Client: The target is a YolD-like family protein from Bacillaceae: MSSSVCNPKLYLEEMAQTQGSNQKIYYSSKVIDLSKQVQAQKESIQQLKRQLIGHESLQHQIFEHLFKNHEKENPFASLLSLLPENYPVGSIFINGRQQRVTRFLSMNFKDNIAMFQDGESVKTFDIESIDGIIWELPGR

The starting minibinder is: NSSLTPQERKDATLMSLFSIFEQLREAVKQSKENIEELKEEIEIAKEEGNEETVEELEQNVESDKENIEEAKKLIKIALLKIKMTFKQ

Folding the sequences together gives this model.
């Protein structure tokens, strides 16, 4: 027997009707937050997609078949391979640590290394260790 | 932007594409981390016998996996556009 006469209507559908199924109507704030993060990420990705593709028709220009699941390369290897020699780079992250560099010099795919200049010295890194790049615009 | 030289417009386009590329990579990382947190909550909900929460969380895991796959496809498109921009 419940003495739920006090303000029970505010709780009936959420907590108790199920009888200790607070589990059914209660999502912890953590569960709610995780669900919101999933949706926020989806919306962010769709916004980036619009920026990237613009208003182009995707029906016949869908890239799924053109960009089959490839492989595994570290995406930074692919990005660096597109850069011209001496392209400005402000810093790179190697295994989570920021390393100062000023320009990209070259890559050696056979040895899996990338070479950067930092002022007057040359720094060499394992391509697989690159975690991120901080860009700087060319300029003075 | 009519005051920008063609090279300055090209550089601006590249910076925008680099930013999109990095944001997509970050989205992949964040979604993977979210999956790990979801898996922890799934185990908690299973121990509590809360099958409705388990189902909700499992759907969220699948949605995060879909987000990751979409972001990976967009990364490839961004790389192609970067390549084309350098060839202008």
């Amino acid at each position: 027997m419940s003495s739920s006469v006090c303000n029970p209507k505010l709780y009936l559908e959420e907590m108790a009707q199920t009888q200790g199924s607070n589990q059914k109507i209660y999502y912890s704030s953590k569960v709610i937050d995780l669900s919101k993060q999933v949706q926020a990420q989806k919306e962010s990705i769709q916004q980036l997609k619009r920026q990237l593709i613009g208003h182009e028709s995707l029906q016949h220009q869908i890239f799924e078949h053109l960009f089959k699941n490839h492989e595994k390369e570290n995406p930074f290897a692919s990005l660096l391979s597109l850069l011209p020699e001496n392209y400005p780079v402000g810093s790179i992250f190697i295994n989570g640590r920021q390393q100062r560099v000023t320009r990209f010099l070259s890559m050696n795919f056979k040895d899996n290394i990338a070479m950067f200049q930092d002022g007057e010295s040359v720094k060499t890194f394992d391509i697989e260790s690159i975690d991120g790049i901080i860009w700087e615009l060319p300029g003075r | 932007n009519s005051s920008l030289t063609p090279q300055e417009r090209k550089d601006a386009t590249l910076m925008s594409l680099f930013s999109i590329f990095e944001q997509l990579r970050e989205a992949v990382k964040q979604s993977k981390e979210n999956i790990e947190e979801l898996k922890e909550e799934i185990e908690i909900a299973k121990e509590e016998g809360n099958e409705e929460t388990v189902e909700e969380l499992e759907q969220n895991v699948e949605s995060d996996k879909e987000n990751i796959e979409e972001a990976k496809k967009l990364i490839k498109i961004a790389l192609l556009k970067i390549k084309m921009t350098f060839k202008q």

Consultant: All structures and binding outcomes here are computed predictions, not laboratory measurements.

Client: One mutant has Phe18 to Tyr, Gln23 to Ser, Glu37 to Thr and Lys83 to Tyr. Binder Phe18 sits against target Leu79, Tyr87 and Trp135; the others meet target Leu48, Lys30 and Leu82, respectively. It binds about as well as the start: true or false?

Consultant: False; predicted binding is far worse. No reliable pose emerges, so contacts cannot explain the loss.

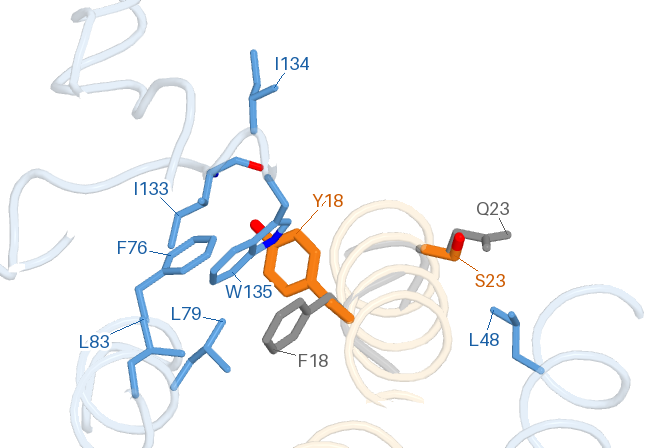
Phe18 to Tyr and Gln23 to Ser on the earlier pose near target Leu48, Leu79 and Trp135, with old side chains gray, new ones orange and target residues blue. Only one of the repeated predictions is pictured each time, with dashes for its possible hydrogen bonds; the text follows the consensus of the predictions, so the two can differ.

Client: Will binding loosen after Ser31 to Asn, Glu56 to Phe, Lys76 to Gln and Leu79 to Ile? The first two only graze the target, Lys76 meets target Phe67 and His70, and binder Leu79 meets target Ser78, Leu79 and Leu82.

Consultant: No, it is predicted to tighten, and all four carry forward. Asn31 hydrogen-bonds to target Gln41, and Phe56 covers target Tyr27, Val31 and Ser35. Gln76 brushes target His70, while Ile79 meets target Pro75 and Ser78. Burying a ring plausibly helps, but no edit is isolated.

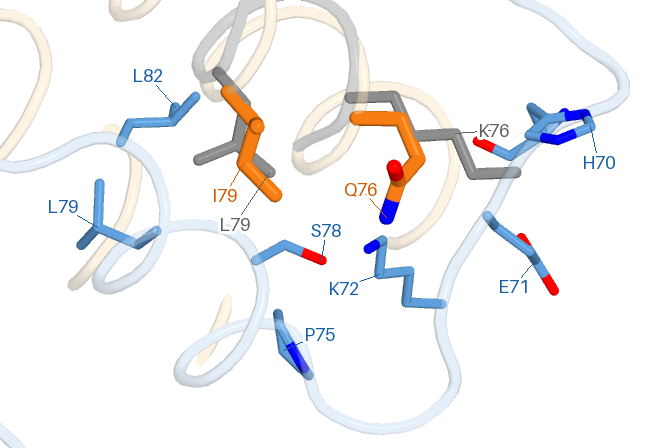
Leu79 to Ile and Lys76 to Gln near target His70, Pro75 and Ser78.

Client: Would Glu22 to Gly with Leu80 to Phe strengthen binding? Glu22 hydrogen-bonds to target Trp135 and the Ile133 backbone; Leu80 has no steady partner.

Consultant: No, predicted binding stays about level, so neither is kept. Gly22 loses contact, while Phe80 reaches target Gln61, Ile62 and His65. The changes may cancel, or both may matter little.

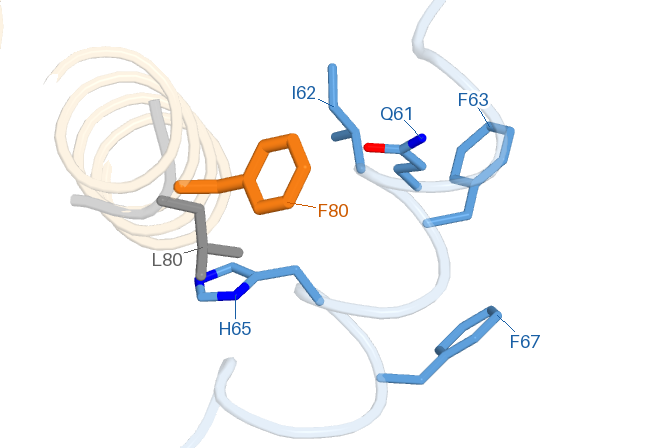
Leu80 to Phe near target Gln61, Ile62 and His65.

Client: Would I regret ordering Ser2 to Pro with Ser16 to Arg? Neither serine steadily touches the target.

Consultant: No, predicted binding improves, and both are kept. Pro2, in a loop, still makes no lasting contact. Arg16 hydrogen-bonds to the backbone of target Gln51, and binder Lys73 gains a salt bridge to target Glu64. Arginine's reach may help, though proline could contribute indirectly.

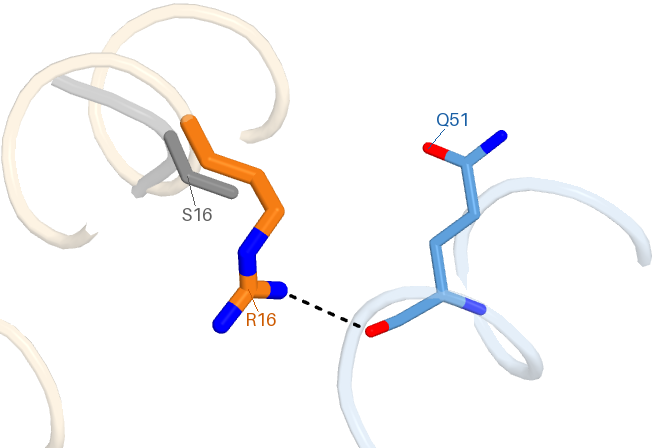
Ser16 to Arg beside target Gln51.

Client: Should Glu37 to Asp with Lys81 to Arg keep, gain or lose binding? Glu37 forms a salt bridge with target Lys30, and Lys81 leans on target Leu52.

Consultant: It is expected to keep it, and neither edit is adopted. The shorter Asp37 loses the bridge, while Arg81 hydrogen-bonds to the backbone of target Leu52, perhaps compensating.

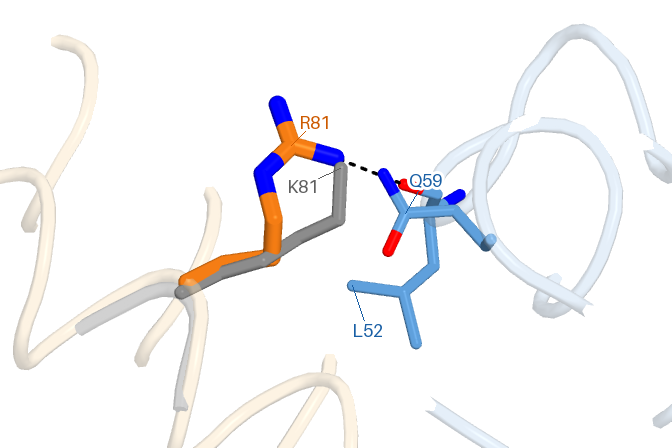
Lys81 to Arg near target Leu52 and Gln59.

Client: What is the impact of Arg25 to Tyr with Phe56 to Trp? Arg25 rests on target Pro75 and Phe76, and Phe56 on target Tyr27, Val31 and Ser35.

Consultant: Positive, the predictions say, so both join the best design so far. Both rings keep those partners, and Tyr25 adds target Asp131. Tyrosine may suit the proline and phenylalanine rings, but either edit could be responsible.

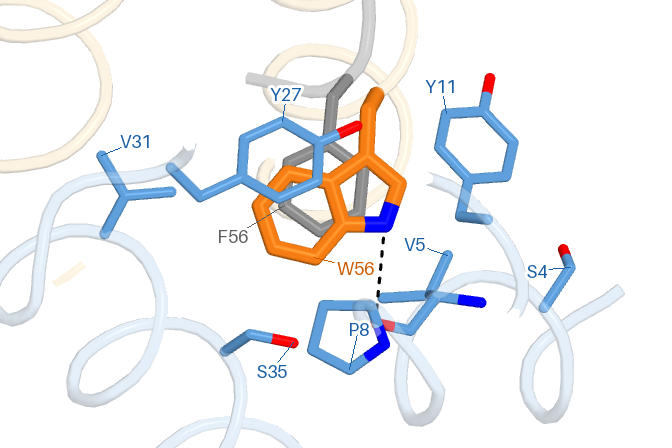
Phe56 to Trp near target Tyr27, Val31 and Ser35.

Client: Take Leu38 to Met with Trp56 to Phe. Leu38 touches target Leu34, and Trp56 covers the target's Tyr27 patch. This matches the best design so far: true or false?

Consultant: True, modelled binding is about equal, and neither is kept. Met38 adds target Val38 and Phe56 covers the same patch, so both sites seem to tolerate similar hydrophobic side chains.

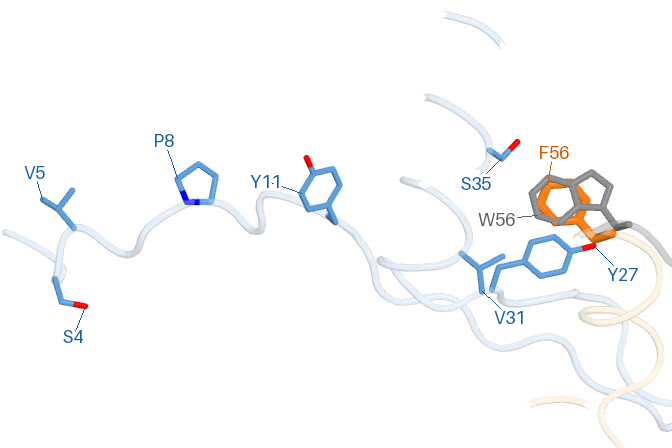
Trp56 to Phe near target Tyr27, Val31 and Ser35.

Client: Will the target be held less tightly after Phe18 to Trp, Gln23 to Met, Glu52 to Gln and Asn67 to Gln? In order, the old residues touch the target's Tyr87 cluster, Leu48, Ile25 (faintly), and Val38, Lys42 and Ile45.

Consultant: Yes, far less tightly, by prediction. The pose shifts, and Trp18 trades target Tyr87 for Ile133, while the other three retain their partners. The larger ring may fit poorly, though four edits blur the cause.

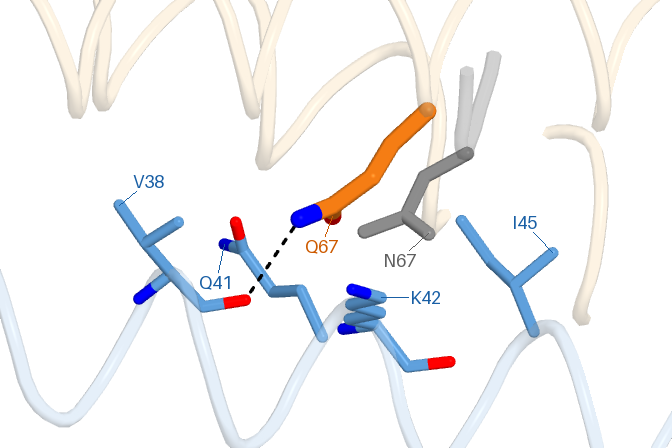
Asn67 to Gln near target Val38, Gln41, Lys42 and Ile45.

Client: Would binding get stronger with Asn67 to Ser and Gln76 to Lys? Asn67 hydrogen-bonds to the backbone of target Val38; Gln76 skims target His70.

Consultant: No, it is predicted to weaken. Ser67 loses that bond, and Lys76 only brushes target Leu66 and Glu71. Serine may be too short to lie against this target helix.

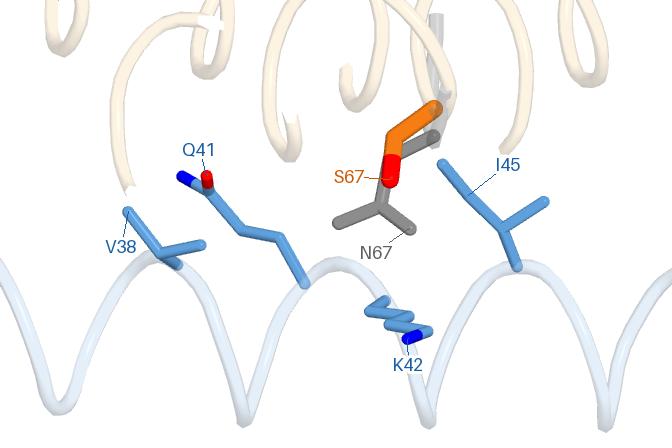
Asn67 to Ser near target Val38, Lys42 and Ile45.

Client: Is Phe18 to Trp with Asp64 to Glu an order I'd regret? Phe18 nestles among target Leu79, Tyr87 and Trp135; Asp64 touches target Val38.

Consultant: Probably; computed binding is far worse. The binder shifts and Trp18 loses steady contact, while Glu64 still meets target Val38. That again suggests tryptophan is too bulky here.

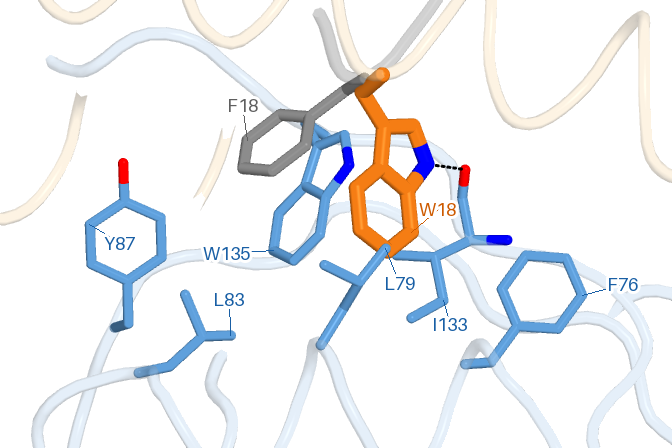
Phe18 to Trp near target Leu79, Tyr87 and Trp135.

Client: Phe18 to Gly with Asn67 to Ser trims that ring and the amide bonded to target Val38. Do you expect binding to hold, rise or fall?

Consultant: It is predicted to fall sharply. The pose moves, and both new residues scarcely reach the target. The drop exceeds that of the other Ser67 mutant, suggesting the ring is an anchor, although glycine may also loosen the helix.

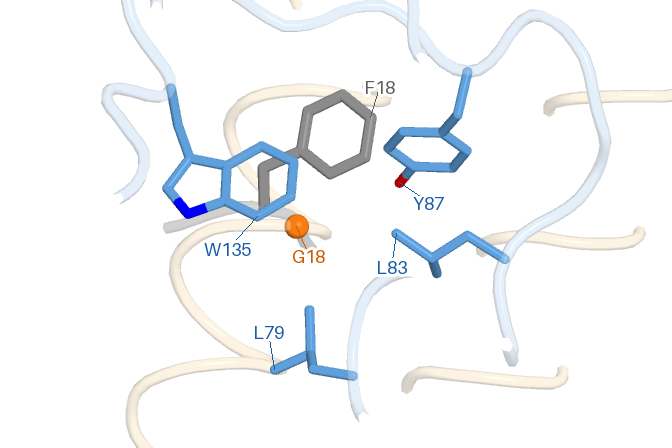
Phe18 to Gly near target Leu79, Tyr87 and Trp135.

Client: How would you describe the effect of Ala27 to Ser with Lys81 to Tyr? Ala27 sits against target Ile45, and Lys81 against target Leu52.

Consultant: Strongly negative, as modelled. Ser27 hydrogen-bonds to target Gln41 instead, and Tyr81 touches target Leu52 and Leu58. These contacts don't readily explain the loss, though a polar group may be unwelcome beside the target's Ile45.

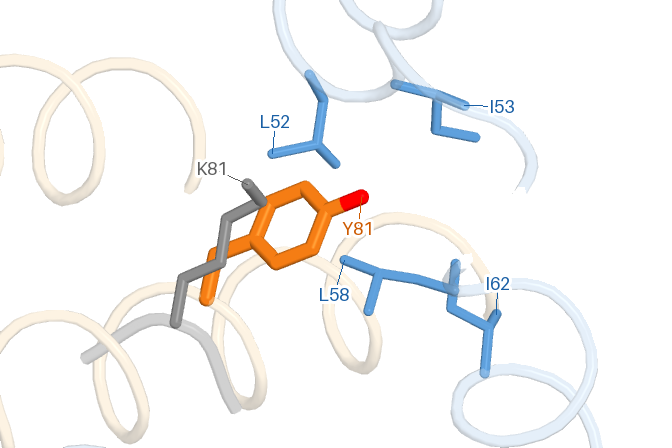
Lys81 to Tyr near target Leu52 and Leu58.

Client: Consider Glu52 to Asp with Trp56 to Phe. Glu52 grazes target Ile25, and Trp56 lies on the target's Tyr27 patch. Binding stays about equal: true or false?

Consultant: True, by prediction, so the design stands. Asp52 settles against target Ile25, and Phe56 keeps the patch and adds target Met15. The smaller ring again seems sufficient.

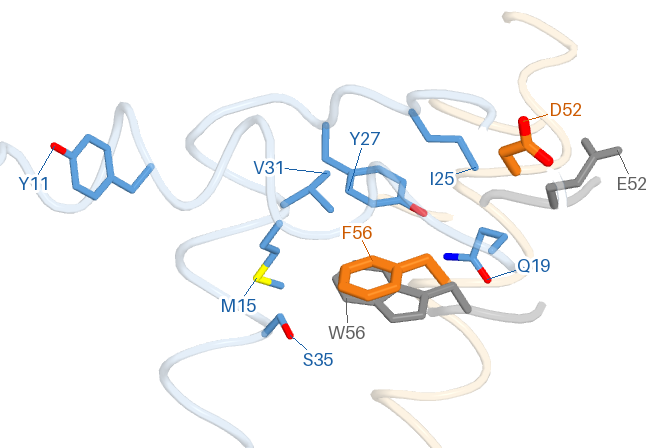
Trp56 to Phe and Glu52 to Asp near target Met15, Ile25 and Tyr27.

Client: Will binding weaken after Ser63 to Glu and Ile75 to Phe? The old residues just brush target Val38 and Pro75, respectively.

Consultant: Yes, predicted binding drops. Yet Glu63 gains a hydrogen bond to target Gln39 and a salt bridge to target Lys42, and Phe75 rests on target Pro75. Binder Gln30 loses target Gln41, but that also happens in neutral mutants, so the drop is unexplained.

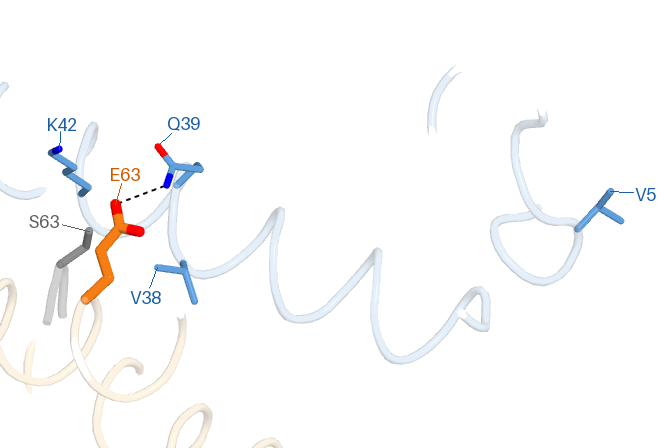
Ser63 to Glu near target Val38, Gln39 and Lys42.

Client: If the binder carried Ala78 to Glu and Ile82 to Glu, would it bind more strongly? Ala78 touches target Leu52; Ile82 touches target Leu79 and Leu82.

Consultant: No, modelled binding is far weaker. The pose changes, leaving Glu78 grazing target Tyr87 and Glu82 without a steady partner. Burying charges against leucines is probably too costly.

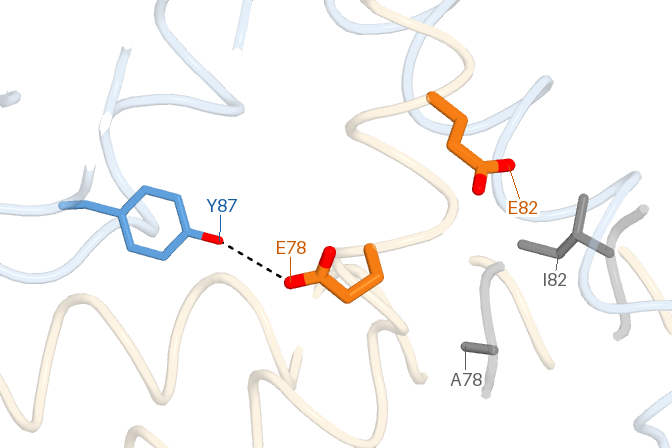
Ile82 to Glu and Ala78 to Glu near target Tyr87, with the old binder laid onto the new pose.

Client: Would I regret Glu22 to Gly with Phe86 to Thr? Glu22 bonds to target Ile133 and Trp135; Phe86 spans target Leu82, Leu83, Pro84 and Tyr87.

Consultant: Probably; predicted binding falls steeply. Neither new residue holds a contact. Since Gly22 is tolerated in an earlier mutant, losing the large hydrophobic ring is the likelier cause.

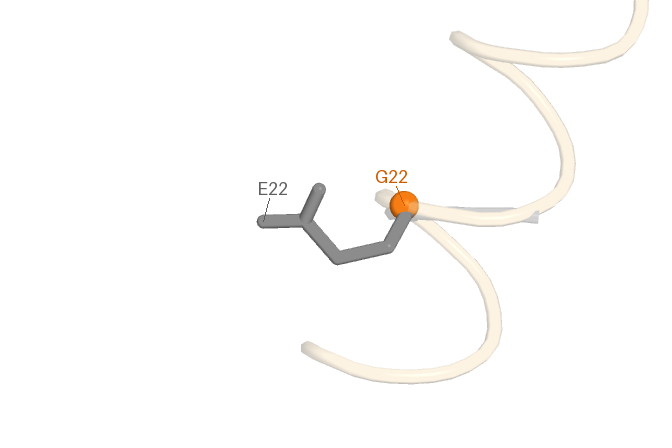
Glu22 to Gly, with the old binder laid onto the new pose and no target residue close enough to draw.

Client: Is Glu22 to Gly with Trp56 to Phe expected to keep, gain or lose binding? Glu22 has those same bonds, and Trp56 covers target Tyr27, Val31 and Ser35.

Consultant: It is predicted to keep it, and neither edit is adopted. Phe56 holds the patch while Gly22 loses contact, so those hydrogen bonds appear dispensable.

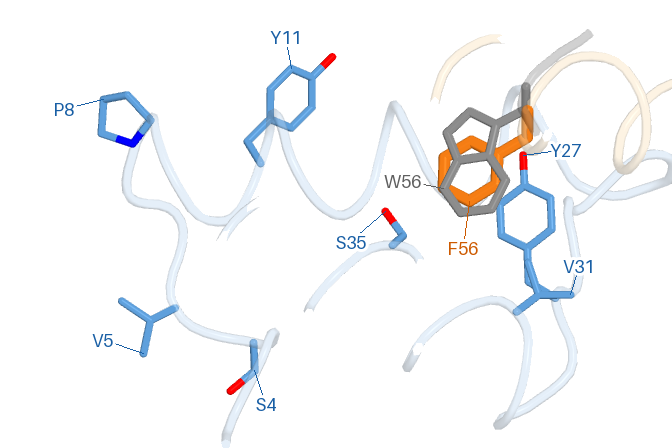
Trp56 to Phe beside target Tyr27, Val31 and Ser35.

Client: Which design is best overall?

Consultant: The one with Ser2 to Pro, Ser16 to Arg, Arg25 to Tyr, Ser31 to Asn, Glu56 to Trp, Lys76 to Gln and Leu79 to Ile. It has a confidently modelled interface and is predicted to bind far better than the start: NPSLTPQERKDATLMRLFSIFEQLYEAVKQNKENIEELKEEIEIAKEEGNEETVEWLEQNVESDKENIEEAKKLIQIAILKIKMTFKQ

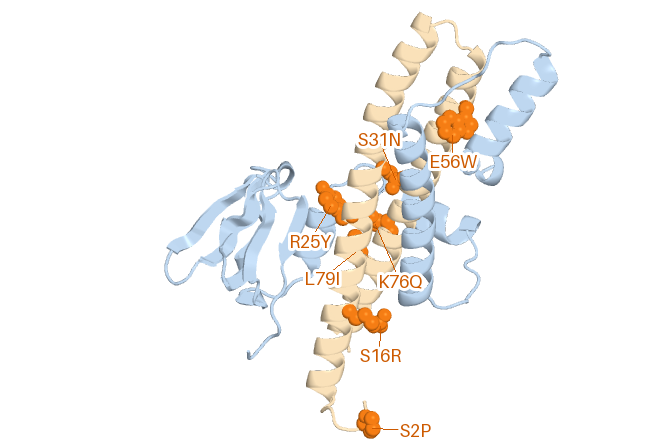
The whole final complex, with the target pale blue, the binder pale orange and side chains that differ from the start as orange spheres.

Client: What does this target want from a binder?

Consultant: The predictions favor hydrophobic cover for the target's Leu79, Leu82, Tyr87 and Trp135, supplied by binder Phe18, Ile82 and Phe86. Along the target surface from Val38 to Leu52, they favor the binder's small Ala27 and Ala78, an Asn67 that reaches the backbone, and lysine or arginine at 81. Improved designs also carry Arg16, Tyr25, Asn31 and either phenylalanine or tryptophan at 56, though grouped edits make individual credit an inference.

They argue against replacing binder Phe18, shrinking 67 or 86, or putting acids at 78 and 82. Extra polar contacts alone do not guarantee better predicted binding.